# Design review: a helical minibinder against a Lichenihabitans virulence factor

The target is a virulence factor from Lichenihabitans, possibly a single domain of the full protein.

Target sequence: MADLYVLSWRDIPAQVIVRDGLRTITRDLPKRFSDAIGRAASREGPAGIDDDPSQWRESAARRCSDDLEAAARDAIDEIERNYDGKMLAELSAAAGHSRPLTLR

Its site spans a set of strands, a helix and the loop that follows it. The strands present W9, W56 and the charged R19, D28 and E58. The helix contributes a face running from K31 to S42, and the stretch from G45 to S54 completes the surface. The binder was a 65-residue design with two helices.

Starting binder: SSRIEIIERAMEFLSRIIAERIEEIEEAAEEGEEDEEEEEELEENLKFFMFLYNRLMKILKKLKQ

Here is the predicted structure of the unmutated complex.
């Protein structure tokens, strides 16, 4: 039995973390995610970012199997499916903030 | 995880990204880059990753005082 959570900058995922009582492993998401973070931060500029002491967030932990590598791989695959190129471009343009009501 | 643990993990992530971007820039220069616009984007992204890293370092120092 292990716990899985995701480190994000604002609403852009960066890394999956999986740990049990003995080990912690981390897996970075594919390069397009860190690219999106860089673009989002560039859009804000230094003045826009300095209002908040930290923009780095962890998701709530989820229970997962004790096969830590498989759990991390499966989570990354799920995130890649949910964050396609259009989603990441929108997040970058919005400085890393998702918009739940963009159609209104 | 604690707020300190989150920040330390983010700094570890950023240090890997910074190292990777430096290598990409050095390899592009060594190969005689043909796309100045792509190289400029790499360098600008590196600047902002370093900015994020330095900001986290300042926050971490305050939390550990």
């Amino acid at each position: 039995m292990a716990d899985l959570y995701v480190l994000s900058w604002r609403d852009i995922p960066a890394q999956v973390i999986v740990r049990d009582g003995l080990r912690t492993i981390t897996r970075d998401l594919p390069k397009r995610f860190s690219d999106a973070i860089g673009r989002a931060a560039s859009r804000e500029g230094p003045a826009g970012i300095d209002d908040d002491p930290s923009q780095w967030r962890e998701s709530a932990a989820r229970r997962c199997s004790d096969d830590l590598e498989a759990a991390a791989r499966d989570a990354i695959d799920e995130i890649e499916r949910n964050y396609d190129g259009k989603m990441l471009a929108e997040l970058s343009a919005a400085a890393g903030h998702s918009r739940p009501l963009t159609l209104r | 995880s604690s707020r300190i643990e989150i920040i330390e993990r983010a700094m570890e992530f950023l240090s890997r990204i910074i190292a990777e971007r430096i290598e990409e820039i050095e390899e592009a220069a060594e190969e005689g880059e043909e796309d100045e616009e792509e190289e400029e984007e790499l360098e600008e992204n590196l600047k902002f990753f370093m900015f994020l890293y330095n900001r986290l370092m300042k926050i971490l120092k305050k939390l550990k005082q």

At the outset, binder I6, A10, F13 and L14 on the first helix and L56 on the second surrounded target W56, while binder F48 and F49 lay along the target helix. All structures and effects reported here were computed, and none was measured. Every substitution was made in the binder, on the running best at the time.

## E5Q and L56F

Together, E5Q and L56F were predicted to make the binder much less potent. Binder E5 had formed a salt bridge with target R19, which the neutral glutamine gave up. Binder F56 kept the leucine's contact with target W56 and also reached P53, but binder F48 and F51 lost packing on target S42 and P46. Lost charge pairing or crowding by the ring could each have been responsible. Neither substitution was kept.

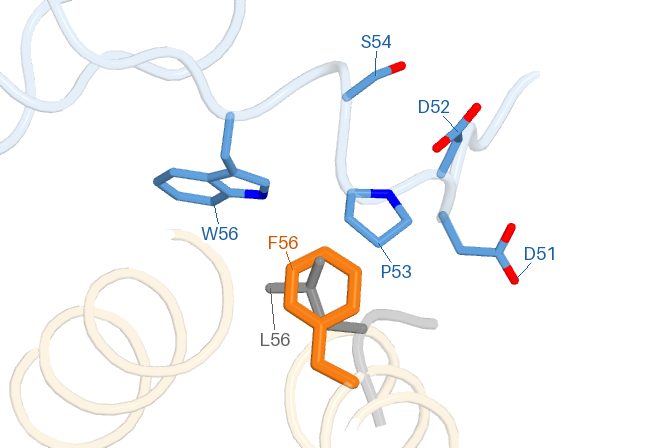
L56F near target P53 and W56, with the old side chain gray, the new one orange and the target's residues blue. Here and below, any dashes link polar atoms that lie close in one sampled model; the discussion ignores those that don't recur across predictions.

## R3I

With R3I, the modelled complex was about as stable as before. Binder R3, near the beginning of the first helix, had no persistent target contact, and isoleucine only grazed target S54. Little was exchanged, and arginine stayed.

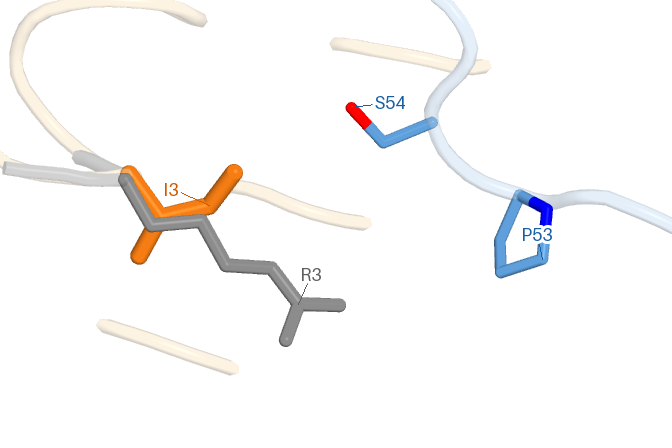
R3I beside target P53 and S54.

## L52E and R55K

L52E with R55K was expected to leave binding about as it was. On the second helix, binder L52 had rested against target W9, whereas glutamate packed against target W56 and hydrogen-bonded to it. Lysine lost the arginine's hydrogen bonds to the backbone of target D50 and D52. Gains and losses may have offset each other, and the pair was not adopted.

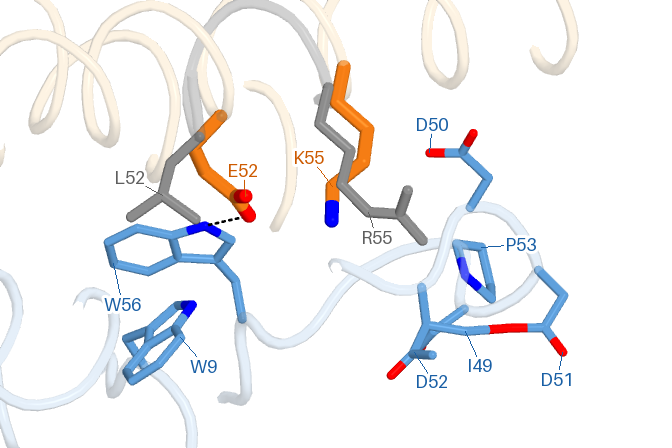
L52E and R55K with target W9, D50, D52 and W56.

## R9Q

Versus the running best, the R9Q variant was predicted to bind about equally well. Binder R9 had lain across target Q15 and I17 and paired with E58, but it also sat near the positive R19. Glutamine made only light contacts. It removed both an attraction and a repulsion, which may explain the even result. R9 remained.

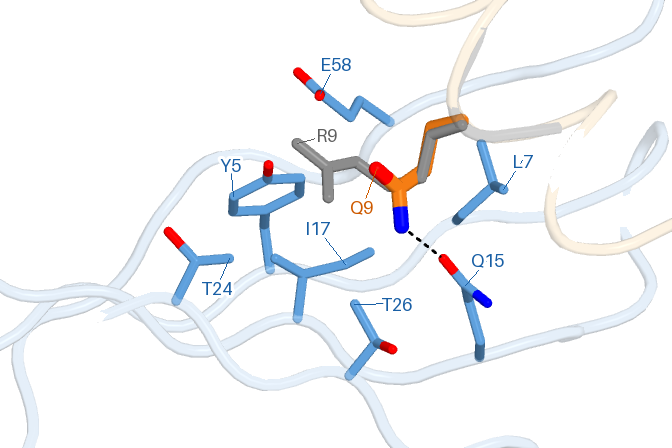
R9Q among target L7, Q15, I17 and E58.

## A10E

A10E made the binder far less potent in the prediction. Binder A10 had set its methyl group against target W56. Glutamate touched both W56 and L7 of the target, but binder I6 lost its contact with W56 and binder S1 its hydrogen bonds to target E58. A long, charged side chain probably fitted poorly in this close, hydrophobic spot and displaced the helix end. Alanine was retained.

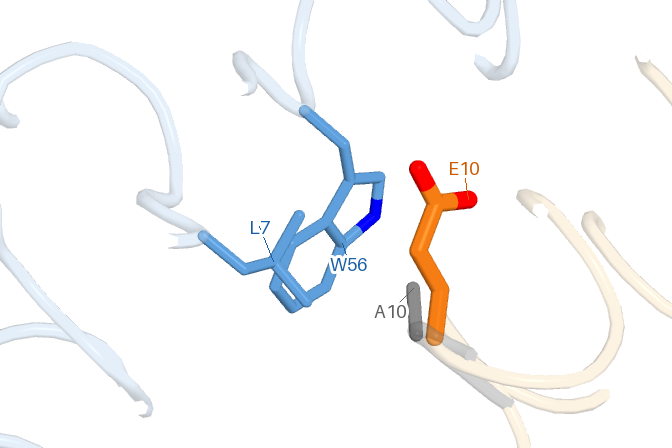
A10E next to target L7 and W56.

## R21H and L52P

Once the binder acquired R21H and L52P, the computed complex was much less stable. Binder R21 had hydrogen-bonded to target S34 and formed a salt bridge with D35, while histidine held no lasting contact. Binder P52 touched target I49 in place of W9. Proline lacks the amide hydrogen that a helix needs, so distortion of the second helix was plausible, but its effect could not be separated from the loss of the arginine. Both were discarded.

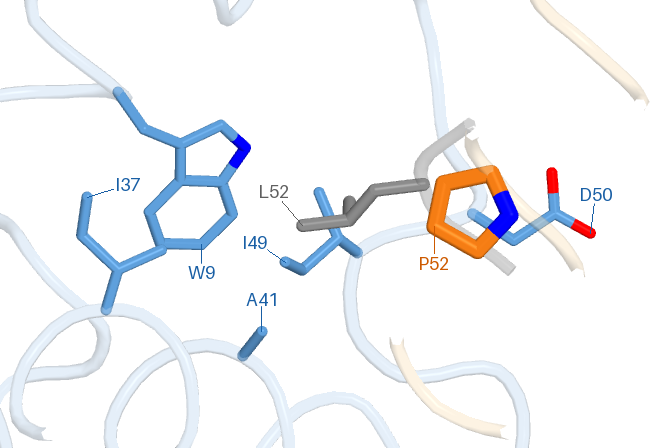
L52P with target W9, I37, A41 and I49.

## I6F

I6F was expected to weaken binding. Binder I6 had fitted against target W56 and E58, and phenylalanine extended this to L7 and R57. However, binder S1 lost its backbone hydrogen bond to target E58, and binder R55 and I59 lost contacts with the target loop. The ring may have shifted the binder enough to outweigh its broader packing. Isoleucine stayed.

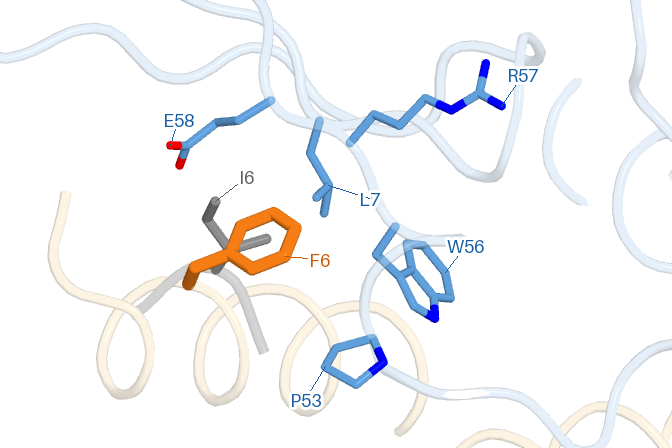
I6F against target L7, W56, R57 and E58.

## N45Q and I59E

Compared with the running best, the variant with N45Q and I59E was predicted to be the stronger binder. Binder N45 had only brushed target G38 and R39, while the longer glutamine packed on G38, where the absence of a side chain allows a close approach. Binder E59 gave up the isoleucine's contacts with target P53 and S54. Elsewhere, binder R3 gained a hydrogen bond to the backbone of target W56, and binder R55 lost one to that of D50. Neither substitution could be credited alone, and both were carried forward.

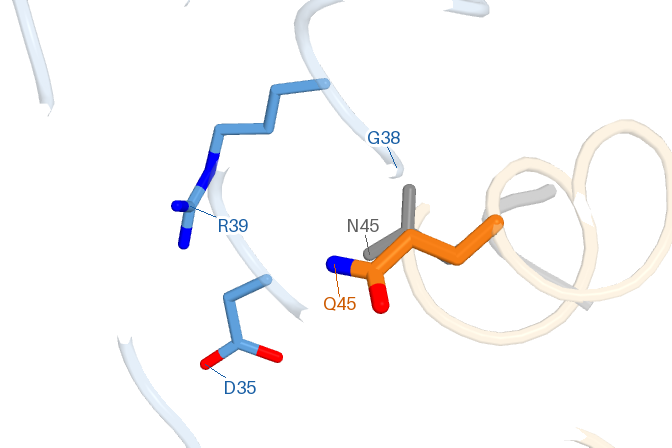
N45Q facing target D35, G38 and R39.

## F48G

F48G rendered the modelled binder more potent. Binder F48 had spread over target A41, S42, G45, P46 and I49, whereas glycine scarcely met the surface. Farther back along the second helix, binder E41 now packed on target R39 and binder E44 gained a backbone hydrogen bond to target S42, although binder R55 lost a salt bridge with target D50. Removing the ring probably let the helices settle closer together. This variant became the running best.

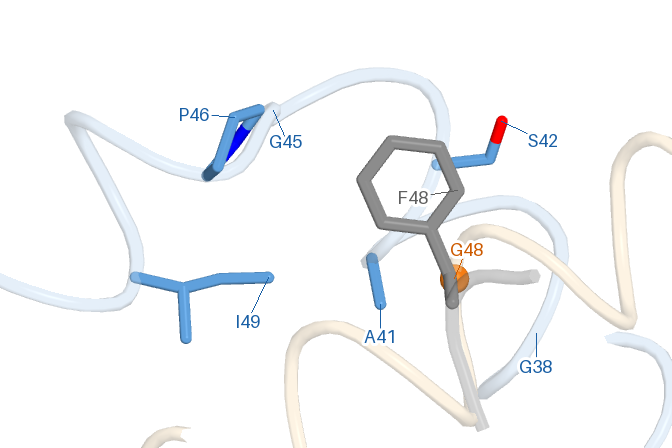
F48G opposite target A41, S42, G45, P46 and I49.

## R16M and E41D

With R16M and E41D added, the complex was predicted to be about as stable as before. Methionine dropped the salt bridge from binder R16 to target D28, while binder D41 preserved the one to target R39. The bridge to D28 therefore seemed dispensable in this setting. The pair was not kept.

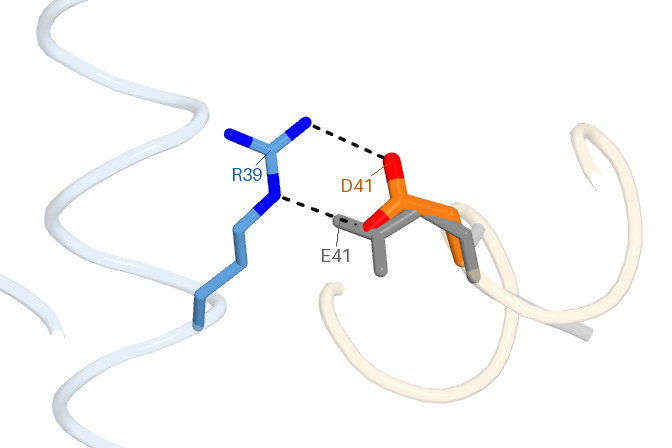
E41D beside target R39.

## E41D

E41D alone was expected to leave binding essentially unchanged. The shorter acid still paired with target R39 but no longer packed against it, and binder E44 lost its side-chain hydrogen bond to target S42. Either length of acid apparently served, and E41 remained.

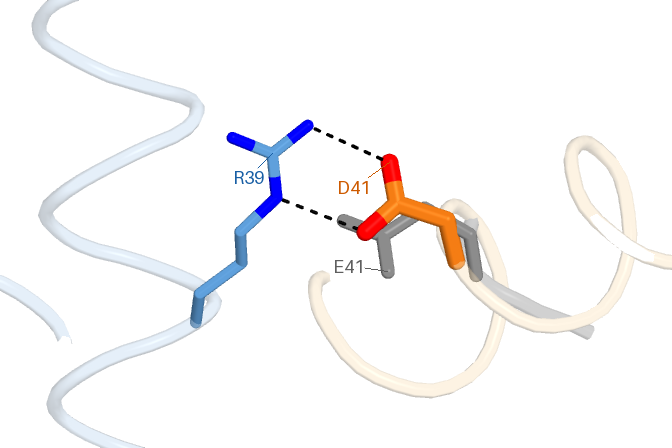
E41D and target R39.

## E44G

Against the running best, the E44G variant was modelled as a roughly equal binder. Binder E44 had hydrogen-bonded to target S42 through both side chain and backbone. Glycine kept the backbone bond, suggesting that the side chain added little. The substitution was not adopted.

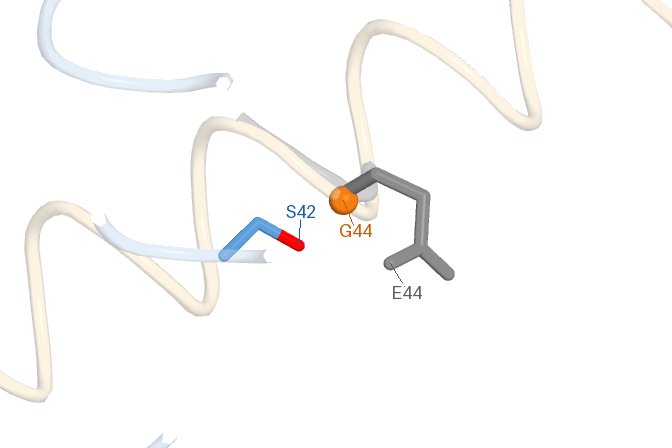
E44G next to target S42.

## F13L

F13L made the binder neither clearly more nor less potent in the prediction. Binder F13 had touched target A14, D28 and W56, and leucine reached only A14. Binder R9 regained packing on target Q15, and binder R55 added a hydrogen bond to the backbone of target P53, perhaps compensating. The aromatic ring did not appear essential, though it stayed.

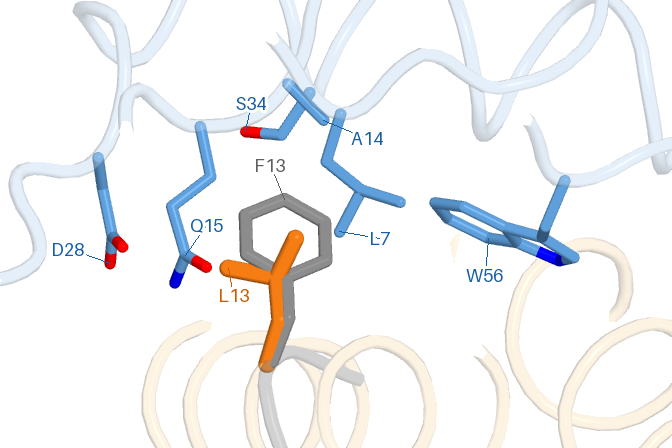
F13L among target A14, D28 and W56.

## R55A

Given R55A, the computed complex was about as stable as before. Binder R55 had packed on target I49 and D50 and hydrogen-bonded to the backbone of D50 and D52. Alanine kept only faint contact. As with the earlier lysine, these bonds seemed to contribute little, possibly because water can satisfy the same backbone groups. Arginine was retained.

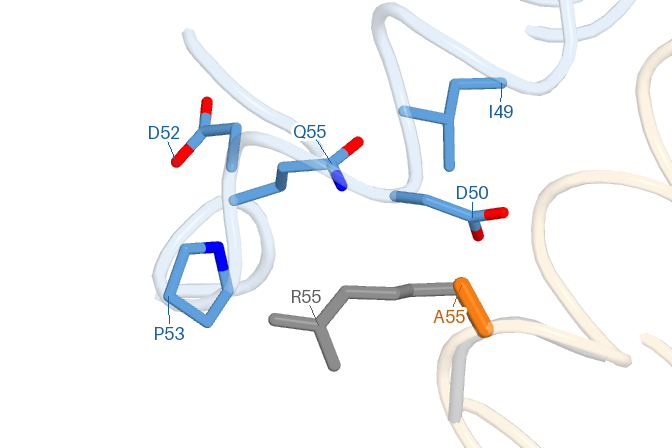
R55A near target I49, D50 and D52.

## F13Y

F13Y was expected to leave binding much as it was. Tyrosine reproduced the phenylalanine's packing on target A14, D28 and W56, and its hydroxyl gained no hydrogen bond. Position 13 thus appeared to accept several sizeable, largely hydrophobic side chains. F13 remained.

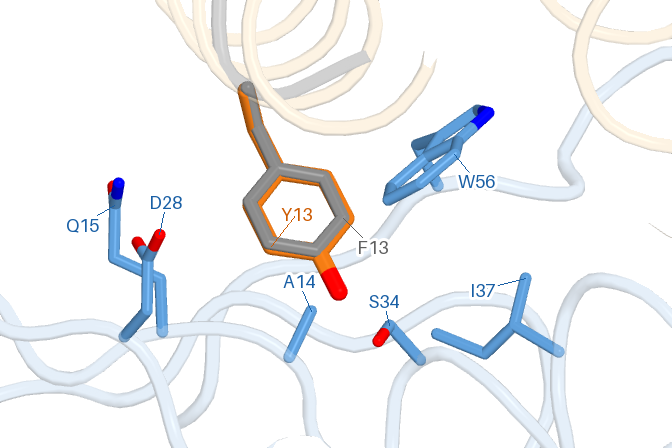
F13Y with target A14, D28 and W56.

## E41D and F51D

Relative to the running best, the variant with E41D and F51D was predicted to bind about as well. Binder D41 again paired with target R39. Binder F51 had covered target G45, P46 and I49, while aspartate only skimmed G45. Hydrogen bonds to target S42 and D50 were also lost, and binder E59 gained one to target S54. The contacts did not explain why so many losses were tolerated. Neither substitution was kept.

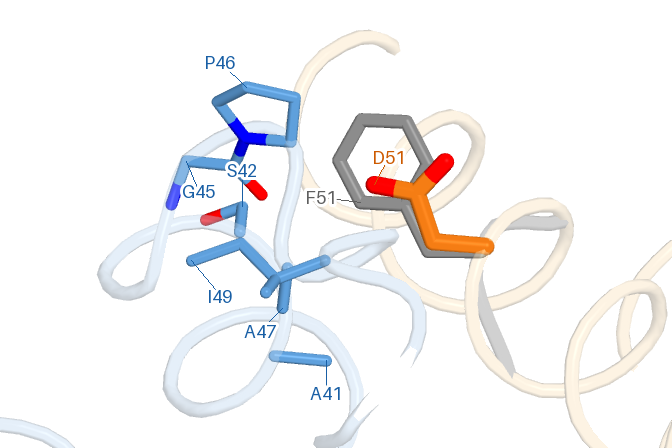
F51D facing target G45, P46 and I49.

## F51Y

F51Y left the binder's predicted potency about the same. Tyrosine maintained the packing on target G45, P46 and I49 and added S42. Taken with the aspartate result, this suggested that packing at position 51 had little influence. Phenylalanine stayed.

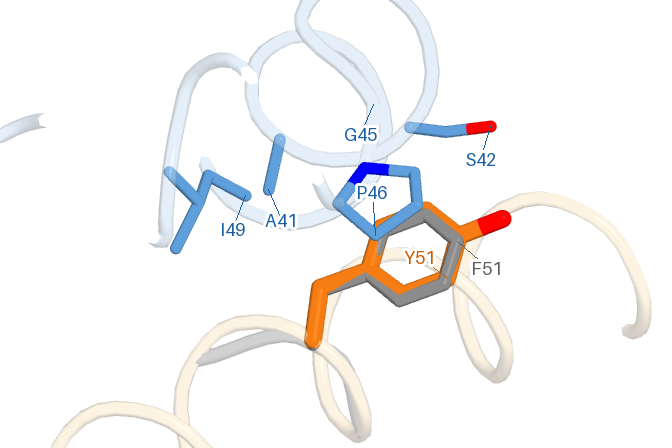
F51Y over target S42, G45, P46 and I49.

## E24Q

With E24Q in place, the modelled complex was about as stable as before. Binder E24, on the first helix, had formed a salt bridge with target K31, which glutamine only just reached. The pair probably lay exposed enough for water to screen its attraction. E24 was retained.

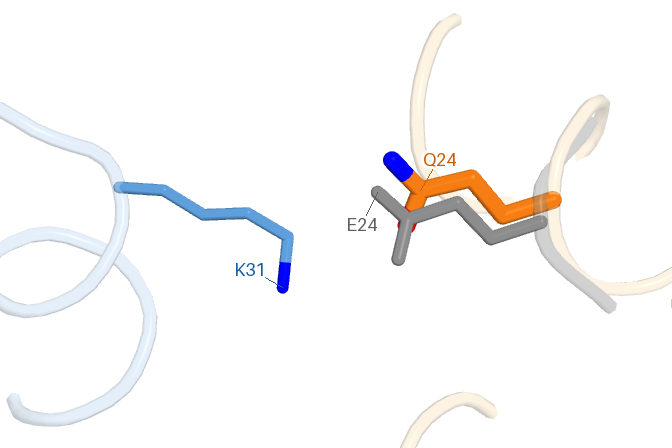
E24Q beside target K31.

## S2T and E33D

S2T with E33D was expected to have no appreciable effect on binding. Binder S2 sat at the N-terminus and E33 in the loop between the helices. Neither position engaged the target consistently before or after these conservative substitutions, which were not adopted.

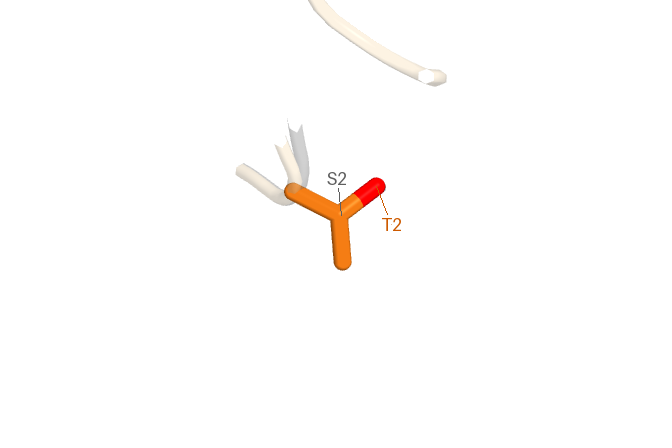
S2T, with no target residue close enough to be drawn.

## What the predictions favor

The best design overall carried N45Q, F48G and I59E. It was predicted to bind far better than the starting design, and its interface was modelled with confidence.

Final binder: SSRIEIIERAMEFLSRIIAERIEEIEEAAEEGEEDEEEEEELEEQLKGFMFLYNRLMKELKKLKQ

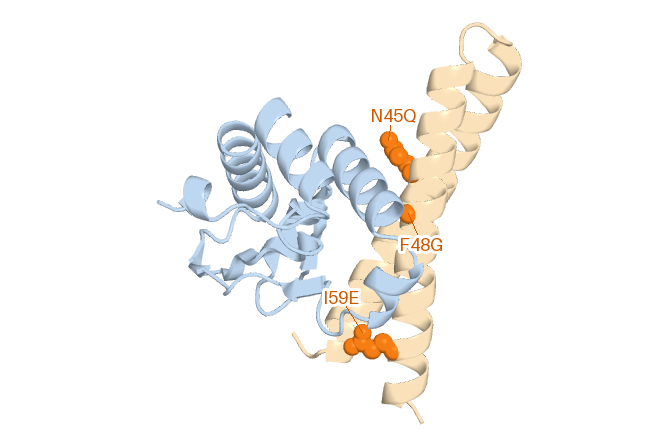
The whole final complex, with the target pale blue, the binder pale orange and the side chains that differ from the start as orange spheres.

The predictions favored a close, hydrophobic fit around target W56, made by binder I6, A10, F13, L14 and L56. Position 10 suited a small, nonpolar side chain and position 6 a branched aliphatic one, while position 13 also accepted leucine or tyrosine. Along the target helix, they favored glycine over phenylalanine at binder position 48, with Q45 packing on target G38 and hydrogen-bonding to D35. The support for Q45 was shared with E59. Binder L14, I17 and F49 kept their hydrophobic contacts in the final design but were never varied.

Binder positions 9, 16, 24, 44, 51 and 55 could lose side-chain contacts at little predicted cost, and either acid at position 41 paired with target R39. The clearest substitutions to avoid were A10E and I6F, both of which added bulk beside target W56. The pairs E5Q with L56F and R21H with L52P were also strongly disfavored, so the cautious choice is to keep binder E5 and R21 and the leucines at 52 and 56 until their separate effects are known.